# A helical minibinder on a DUF3102 domain

The surface this binder covers is a band of hydrophobic side chains across the target's helices, bordered by arginines, lysines and a histidine, and extended by a short loop and the C-terminal tail. It belongs to a DUF3102 domain-containing protein from Rhodospirillales, and the sequence used may be just one domain of that protein. All structures and binding outcomes here come from computation rather than measurement.

Target sequence: MLPTITVDLPFLAREVNDAHTQTHNHAKGMLLEAKRAGEALLKAKGLCPHGTFKDWVQAHCRLSYRQATAYMRVAKLSKDVKAE

Starting binder, 86 residues: SSKKKIEKMFLKLGEKLQKLVEKYIKKSGGEFSEELVKDFKKDMKEVVDEVMDEYKPIFTDEQKVDFREVVNELWADFLKFKIKNQ

The predicted pose of the binder on its target:
């Protein structure tokens, strides 16, 4: 679908920034937008060279690293829920 | 599925917490204080616990602790943002 290295990271940054903006605009959907941002952050973390993810967040995302980790926690909680 | 249940829970929580945020924005009178946020967090904990009890099979006890912590952080920051940008 999308190229993995040269396009995926810029696309993921836009996804993070858009979802982050929507958390401030849509209180009802805030946690769903946090989940979307977290999923994009987790994908970006997997694409970043070892030890560079925090710098990437600070350079390309319009949020604090603490906020990025909160979004990633939401995404992980959504993924780790055990099925009945 | 459990994934669909968690998204429904997120939306229900968002609806309830939106109302709570609106209450605290009015109560703030446009002025942020740490006492206001502390009171908001106390009320928010009760709402989060009520909603999580409704969706009990979705989360383990450890996941409930994580969820309370992250929701507390996100919604306290959201309230601060709304008061400052009122």
């Amino acid at each position: 679908m999308l190229p993995t290295i040269t396009v995926d990271l810029p696309f993921l940054a836009r996804e993070v920034n858009d979802a982050h903006t929507q958390t401030h605009n849509h209180a009802k959907g805030m946690l769903l937008e946090a989940k979307r941002a977290g999923e994009a952050l987790l994908k970006a973390k997997g694409l970043c060279p070892h030890g560079t993810f925090k710098d990437w967040v600070q350079a390309h995302c319009r949020l604090s690293y603490r906020q990025a980790t909160a979004y990633m926690r939401v995404a992980k909680l959504s993924k780790d829920v055990k099925a009945e | 599925s459990s994934k669909k249940k968690i998204e429904k829970m997120f939306l229900k929580l968002g609806e309830k917490l939106q109302k709570l945020v609106e209450k605290y924005i009015k109560k703030s009178g446009g002025e942020f204080s740490e006492e206001l946020v502390k009171d908001f967090k106390k009320d928010m904990k009760e709402v989060v616990d009520e909603v999580m009890d409704e969706y009990k099979p979705i989360f383990t006890d450890e996941q409930k602790v994580d969820f309370r912590e992250v929701v507390n952080e996100l919604w306290a920051d959201f309230l601060k943002f709304k008061i400052k940008n009122q």

The binder's first helix lies along the target's A27, K28, L31 and L32. Its third helix runs from the target's L77, past R73 and M30, to H24, while a binder loop meets V81 in the target's tail. Each new design is made from, and compared with, the working design, meaning the best so far. Mutations always refer to the binder.

## The hydrophobic band and its edges

The first design carries F67I in helix 3, and scoring it against the target predicts a large loss in affinity. Isoleucine touches the target's L77, as phenylalanine did. Elsewhere the binder's F78 gains the target's M30, but its F59 loses the target's V81, and its V70 and L74 both lose the target's A70. The ring may supply bulk that holds neighbouring side chains in place, which a smaller, branched residue cannot.

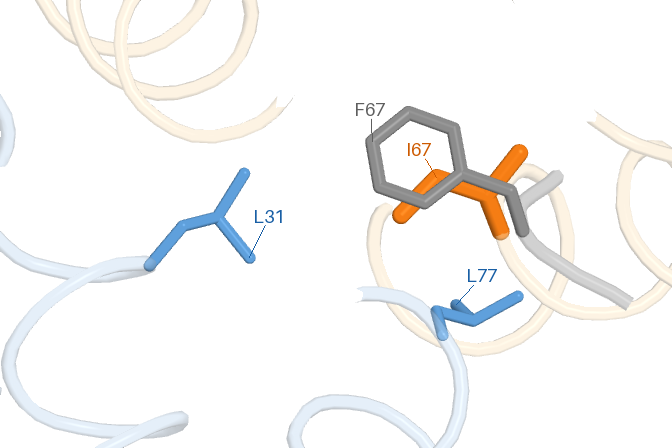
F67I beside the target's L31 and L77, with the old side chain in gray, the new one in orange and target residues in blue. The close-ups each come from a single predicted structure, whose polar contacts are dashed; the discussion ignores those that don't recur across predictions.

Combining E7A and L11I in helix 1 with F59V in the loop is predicted to leave the binder far less able to bind. Originally, E7 and L11 rest on the target's L32, E7 pairs with the target's K35, and F59 covers the target's V81. The variant has no reliable modelled placement, so its contacts cannot be read. Trimming or reshaping these side chains plausibly loosens the fit, but no single mutation can be blamed.

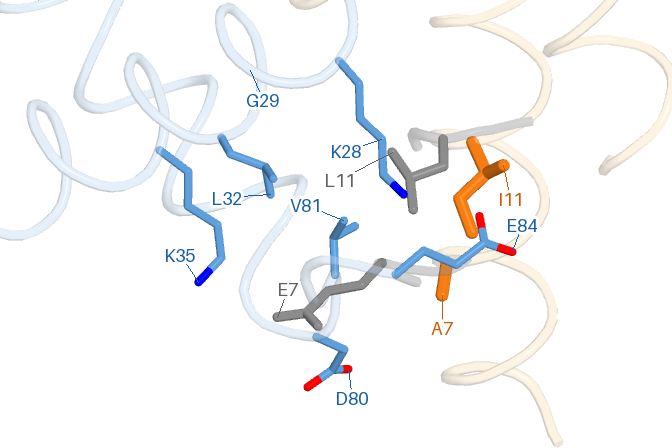
L11I and E7A, with target residues including L32 and K35.

The predicted consequence of F78L, late in helix 3, is weakened binding. Phenylalanine spans the target's T23, H24 and A27, whereas leucine here reaches only H24. The distant salt bridge between the binder's E7 and the target's K35 also disappears. Incomplete coverage of the patch is a likely cost.

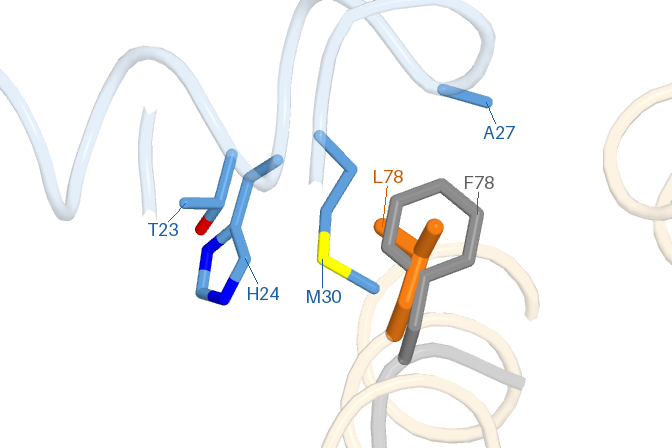
F78L beside the target's T23, H24, A27 and M30.

A design with E15Q, Q18S and F78M is scored next, and the computed verdict is detrimental. In helix 1, Q15 and S18 keep their predecessors' contacts with the target's K28 and A27. Methionine 78 retains A27 and reaches M30 but gives up T23 and H24. The binder's V71 also loses the target's L31, and the E7 salt bridge breaks. Leaving the histidine may matter, although the three mutations cannot be separated.

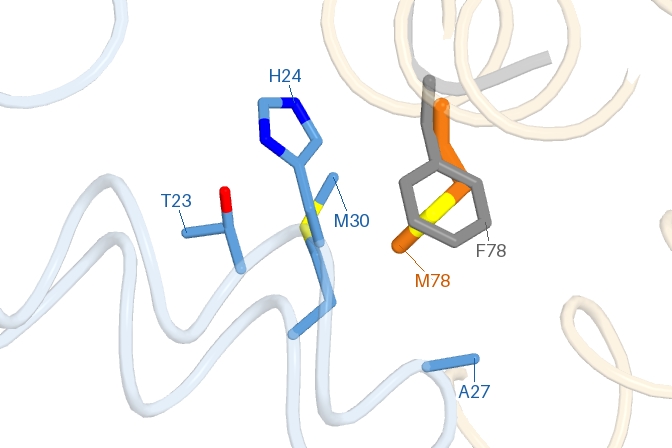
F78M beside the target's T23, H24, A27 and M30.

Predicted affinity for the L74Y variant drops steeply. This helix 3 leucine sits among the target's M30, A70 and Y71, and with tyrosine in its place no dependable complex emerges. A longer, rigid ring with a hydroxyl at its tip probably fits poorly in a hollow that accommodates a compact, nonpolar group.

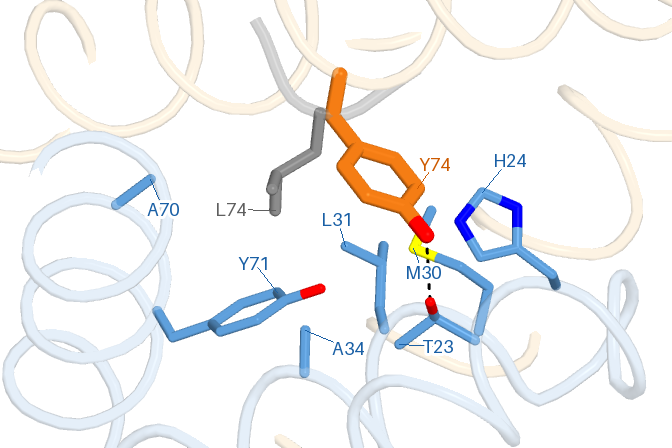
L74Y among target residues including M30, A70 and Y71.

The binder bearing L11F, I58A and V70K is expected to engage the target much less tightly than the working design does. The original residues touch the target at L32, at V81, and across A70, R73 and V74, respectively. The variant's position on the target is uncertain. Lysine would bring positive charge into a largely nonpolar site beside an arginine, but the added bulk at position 11 or the truncation at 58 could also be responsible.

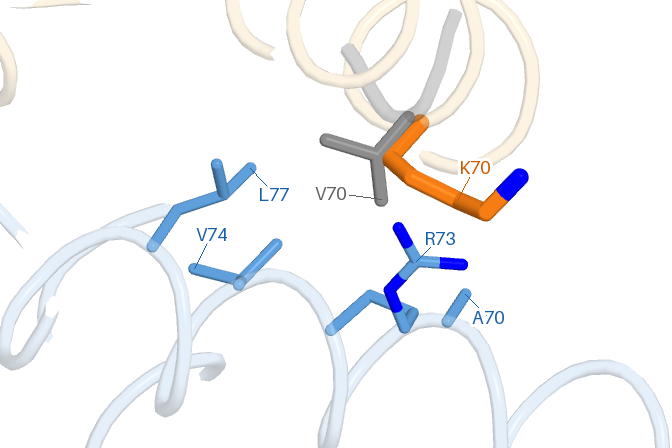
V70K beside the target's A70, R73, V74 and L77.

## Helix 1 and the target's short loop

Variant E15Y, scored against the target, shows essentially no change in predicted affinity. Glutamate lies against the target's K28, which tyrosine only grazes. The binder's F10 and F78 pick up the target's S78 and M30, while contacts with the target's V81, L31 and T23 are lost elsewhere. Position 15 appears not to need an acid, despite the lysine opposite.

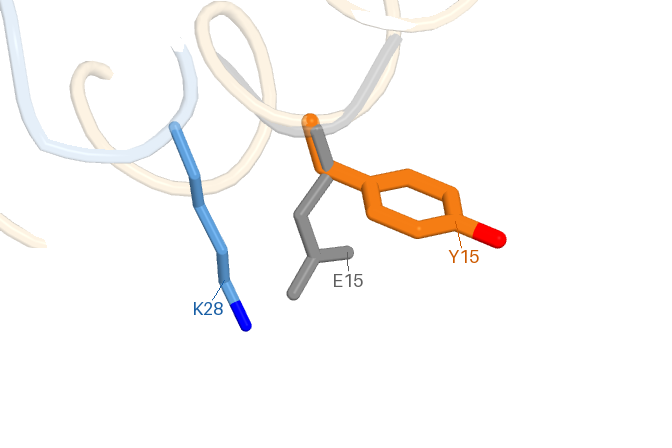
E15Y beside the target's K28.

The G14D variant is predicted to leave the binder about as able to bind as before. Glycine merely brushes the target's A27 and K28. Aspartate contacts G29, M30 and L31 and hydrogen-bonds to the backbone of the latter two. Among other shifts, the binder's E15, F59 and L74 lose the target's K28, V81 and M30, respectively. Those losses, or the cost of stripping water from a carboxylate, may offset the new bonds. The starting binder remains the working design.

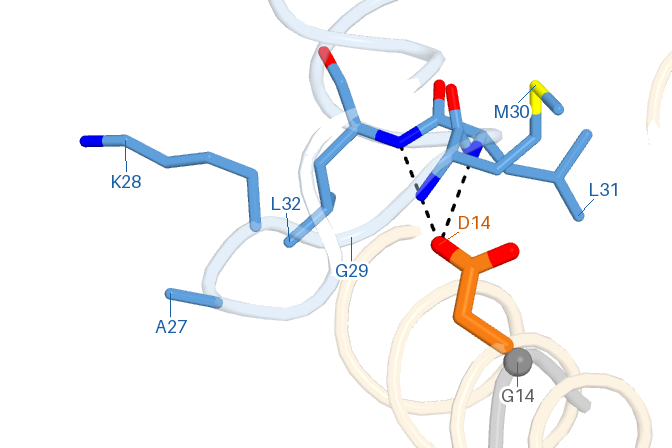
G14D beside the target's A27, K28, G29, M30, L31 and L32.

## Around the target's L77 and tail

The computed consequence of D66E, in helix 3, is strengthened binding. Aspartate touches only the target's L77. Glutamate keeps that contact, lies against the target's R73 and forms a salt bridge with it. The extra methylene apparently carries the same charge far enough to meet the arginine, and glutamate also tends to suit a helix better. D66E enters the working design.

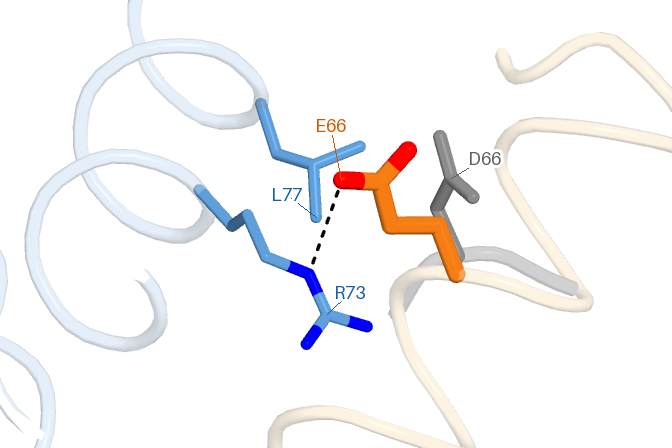
D66E beside the target's R73 and L77.

Scoring F67L on this background gives a predicted verdict of detrimental. Leucine retains the target's L77 and the binder's F78 gains M30, but the binder's L74 loses the target's M30 and A70. The hydrogen bond from the binder's K82 to the backbone of the target's H24 also goes. As with isoleucine, the local contact survives while others along helix 3 fail, suggesting that the ring helps seat the helix.

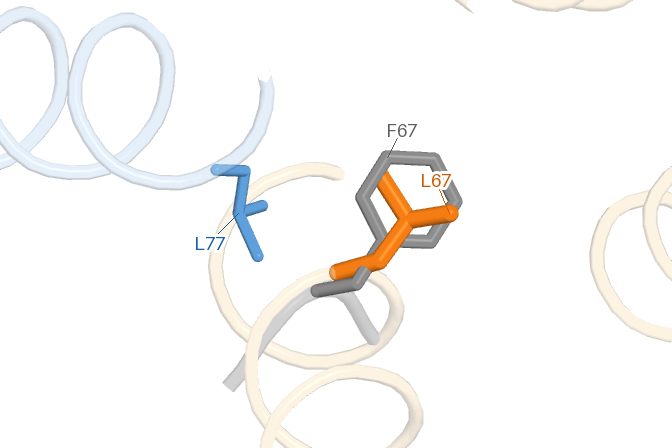
F67L beside the target's L77.

Predicted affinity for I58L, in the binder's loop, stays about the same. In the working design, isoleucine only skims the target's V81 and A83. With leucine, the main chain hydrogen-bonds to that of the target's K82, the binder's Q63 bonds to the backbone of the target's D80, and the binder's K3 no longer sits near the like charge of the target's K35. These changes look favourable, so the contacts do not explain the neutral result. I58L is not retained.

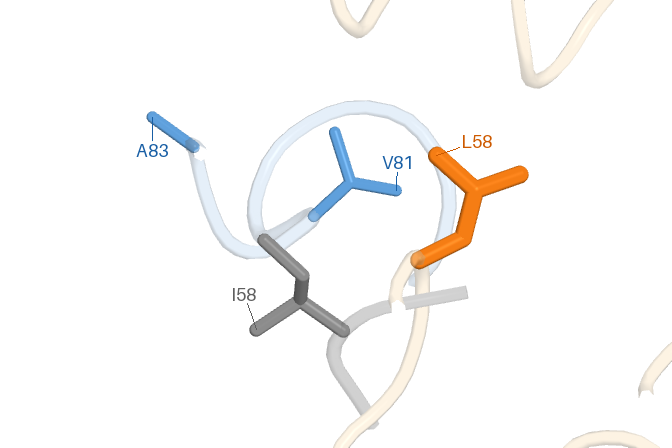
I58L beside the target's V81 and A83.

A binder bearing E7W, L11Q and Q63F is modelled as engaging far less tightly than the working design. The mutations replace the glutamate that meets the target's L32 and K35, the leucine on L32, and the helix 3 glutamine on L77. No trustworthy arrangement is found for the complex. A polar amide may cover L32 poorly, and either new ring may crowd the interface, but their effects are unresolved.

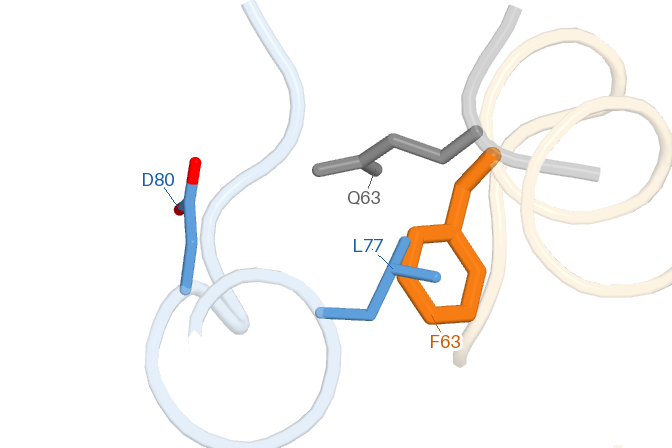
Q63F beside the target's L77 and D80, with the variant laid onto the earlier design's pose.

## Along the two binding helices

The helix 1 variant I6L, E15S and Q18E, scored against the target, gives a predicted gain in affinity. Isoleucine 6 touches the target's S78, and leucine extends this to V81. S15 and E18 preserve the contacts with the target's K28 and A27, and the binder's F67 now reaches the target's L31. The binder's E7 loses its salt bridge to K35, while E66 stops packing against the target's R73 but keeps its charge pairing. Broader hydrophobic contact may explain the gain, though no mutation earns individual credit. All three join D66E in the working design.

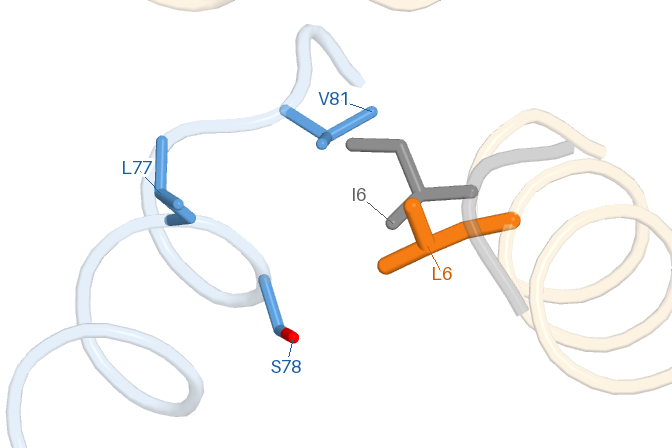
I6L beside the target's L77, S78 and V81.

The V70F variant is expected to leave the binder much less able to bind. Valine fits against the target's A70, R73 and V74, while phenylalanine keeps A70 and V74 and trades R73 for L31. The binder's E66 and E69 both lose their salt bridges to R73, and E66 also leaves the target's L77. The ring seems too large for the site, disturbing the charge pairs beside it.

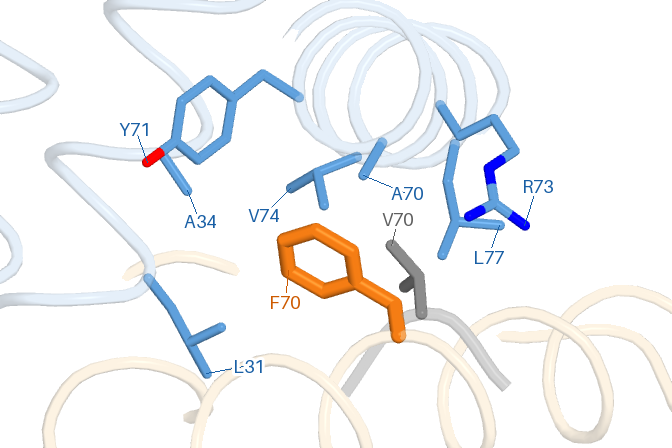
V70F among target residues including L31, A70, R73 and V74.

## The patch around the target's H24

The predicted consequence of K5R, F78L and F81Y together is preserved binding. Position 5, in helix 1, makes no persistent target contact with either residue, and both rings at 81 rest on the target's H24. Phenylalanine 78 now covers the target's H24 and A27, and leucine keeps both while adding M30. This fuller coverage may be why leucine is tolerated here, although both the background and the accompanying mutations differ from its earlier test. The working design is unchanged.

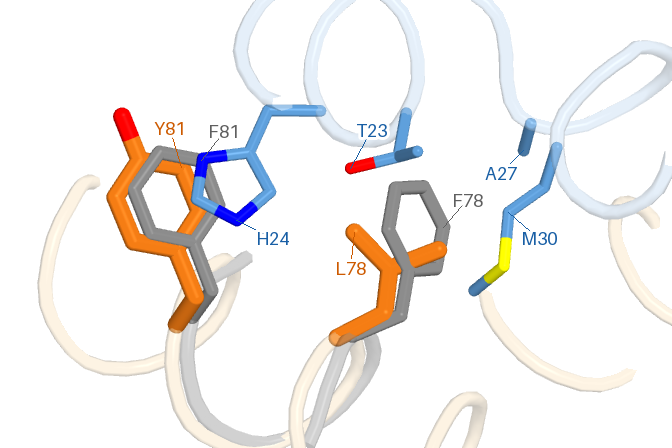
F78L and F81Y beside the target's T23, H24, A27 and M30.

With K5R, W75Y and F78L, the computed verdict is inconsequential. R5 again has no lasting target contact, and L78 again covers the target's H24, A27 and M30. Tryptophan 75 lies on the target's A27 and M30, whereas tyrosine contacts M30 and L31 and hydrogen-bonds to the backbone of A27. One aromatic fit appears to replace another, and these mutations are not carried forward.

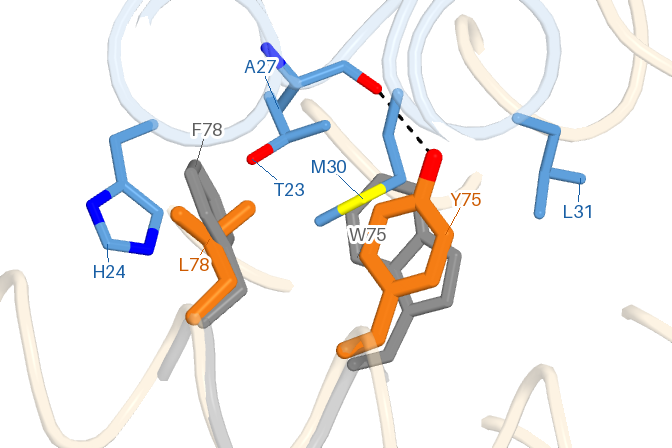
F78L and W75Y beside the target's T23, H24, A27, M30 and L31.

## The whole interface

The best design overall carries I6L, E15S, Q18E and D66E. It is predicted to bind better than the starting binder, and its interface is modelled with confidence.

Final binder: SSKKKLEKMFLKLGSKLEKLVEKYIKKSGGEFSEELVKDFKKDMKEVVDEVMDEYKPIFTDEQKVEFREVVNELWADFLKFKIKNQ

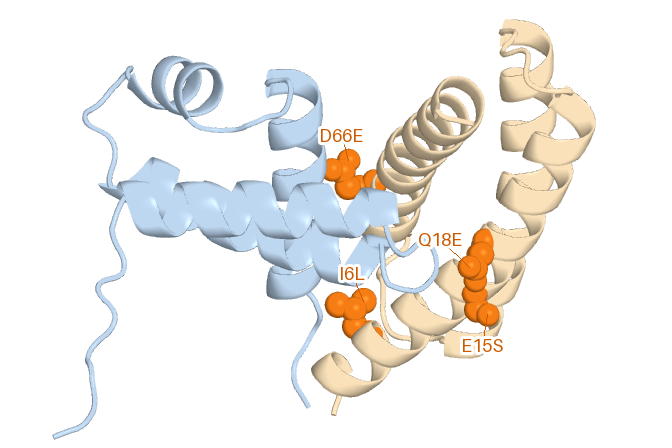
The final complex, with the target in pale blue, the binder in pale orange and side chains that differ from the start as orange spheres.

The predictions favour a closely fitted hydrophobic centre on helix 3: phenylalanine at binder position 67 against the target's L31 and L77, a small valine at 70, and leucine at 74 among the target's M30, A70 and Y71. They disfavour replacing the ring at 67 with leucine or isoleucine, or introducing one at 70 or 74.

They also favour acids that can reach the target's arginines. The binder's E66, E69 and E73 pair with the target's R73, and its E73 and D77 with the target's R66, although only position 66 is tested directly.

At the flanks, the best model places the binder's F10, L11 and L13 over the target's L31 and L32, and its L6, I58 and F59 on the target's V81. Every design altering L11 fares badly in the predictions, but always alongside other mutations. Position 78 seems to need a hydrophobic side chain spanning the target's H24 and A27, with aromatic neighbours at 75 and 81. Positions 14, 15 and 58 allow some latitude, and the new backbone hydrogen bonds at 14 and 58 bring no predicted gain.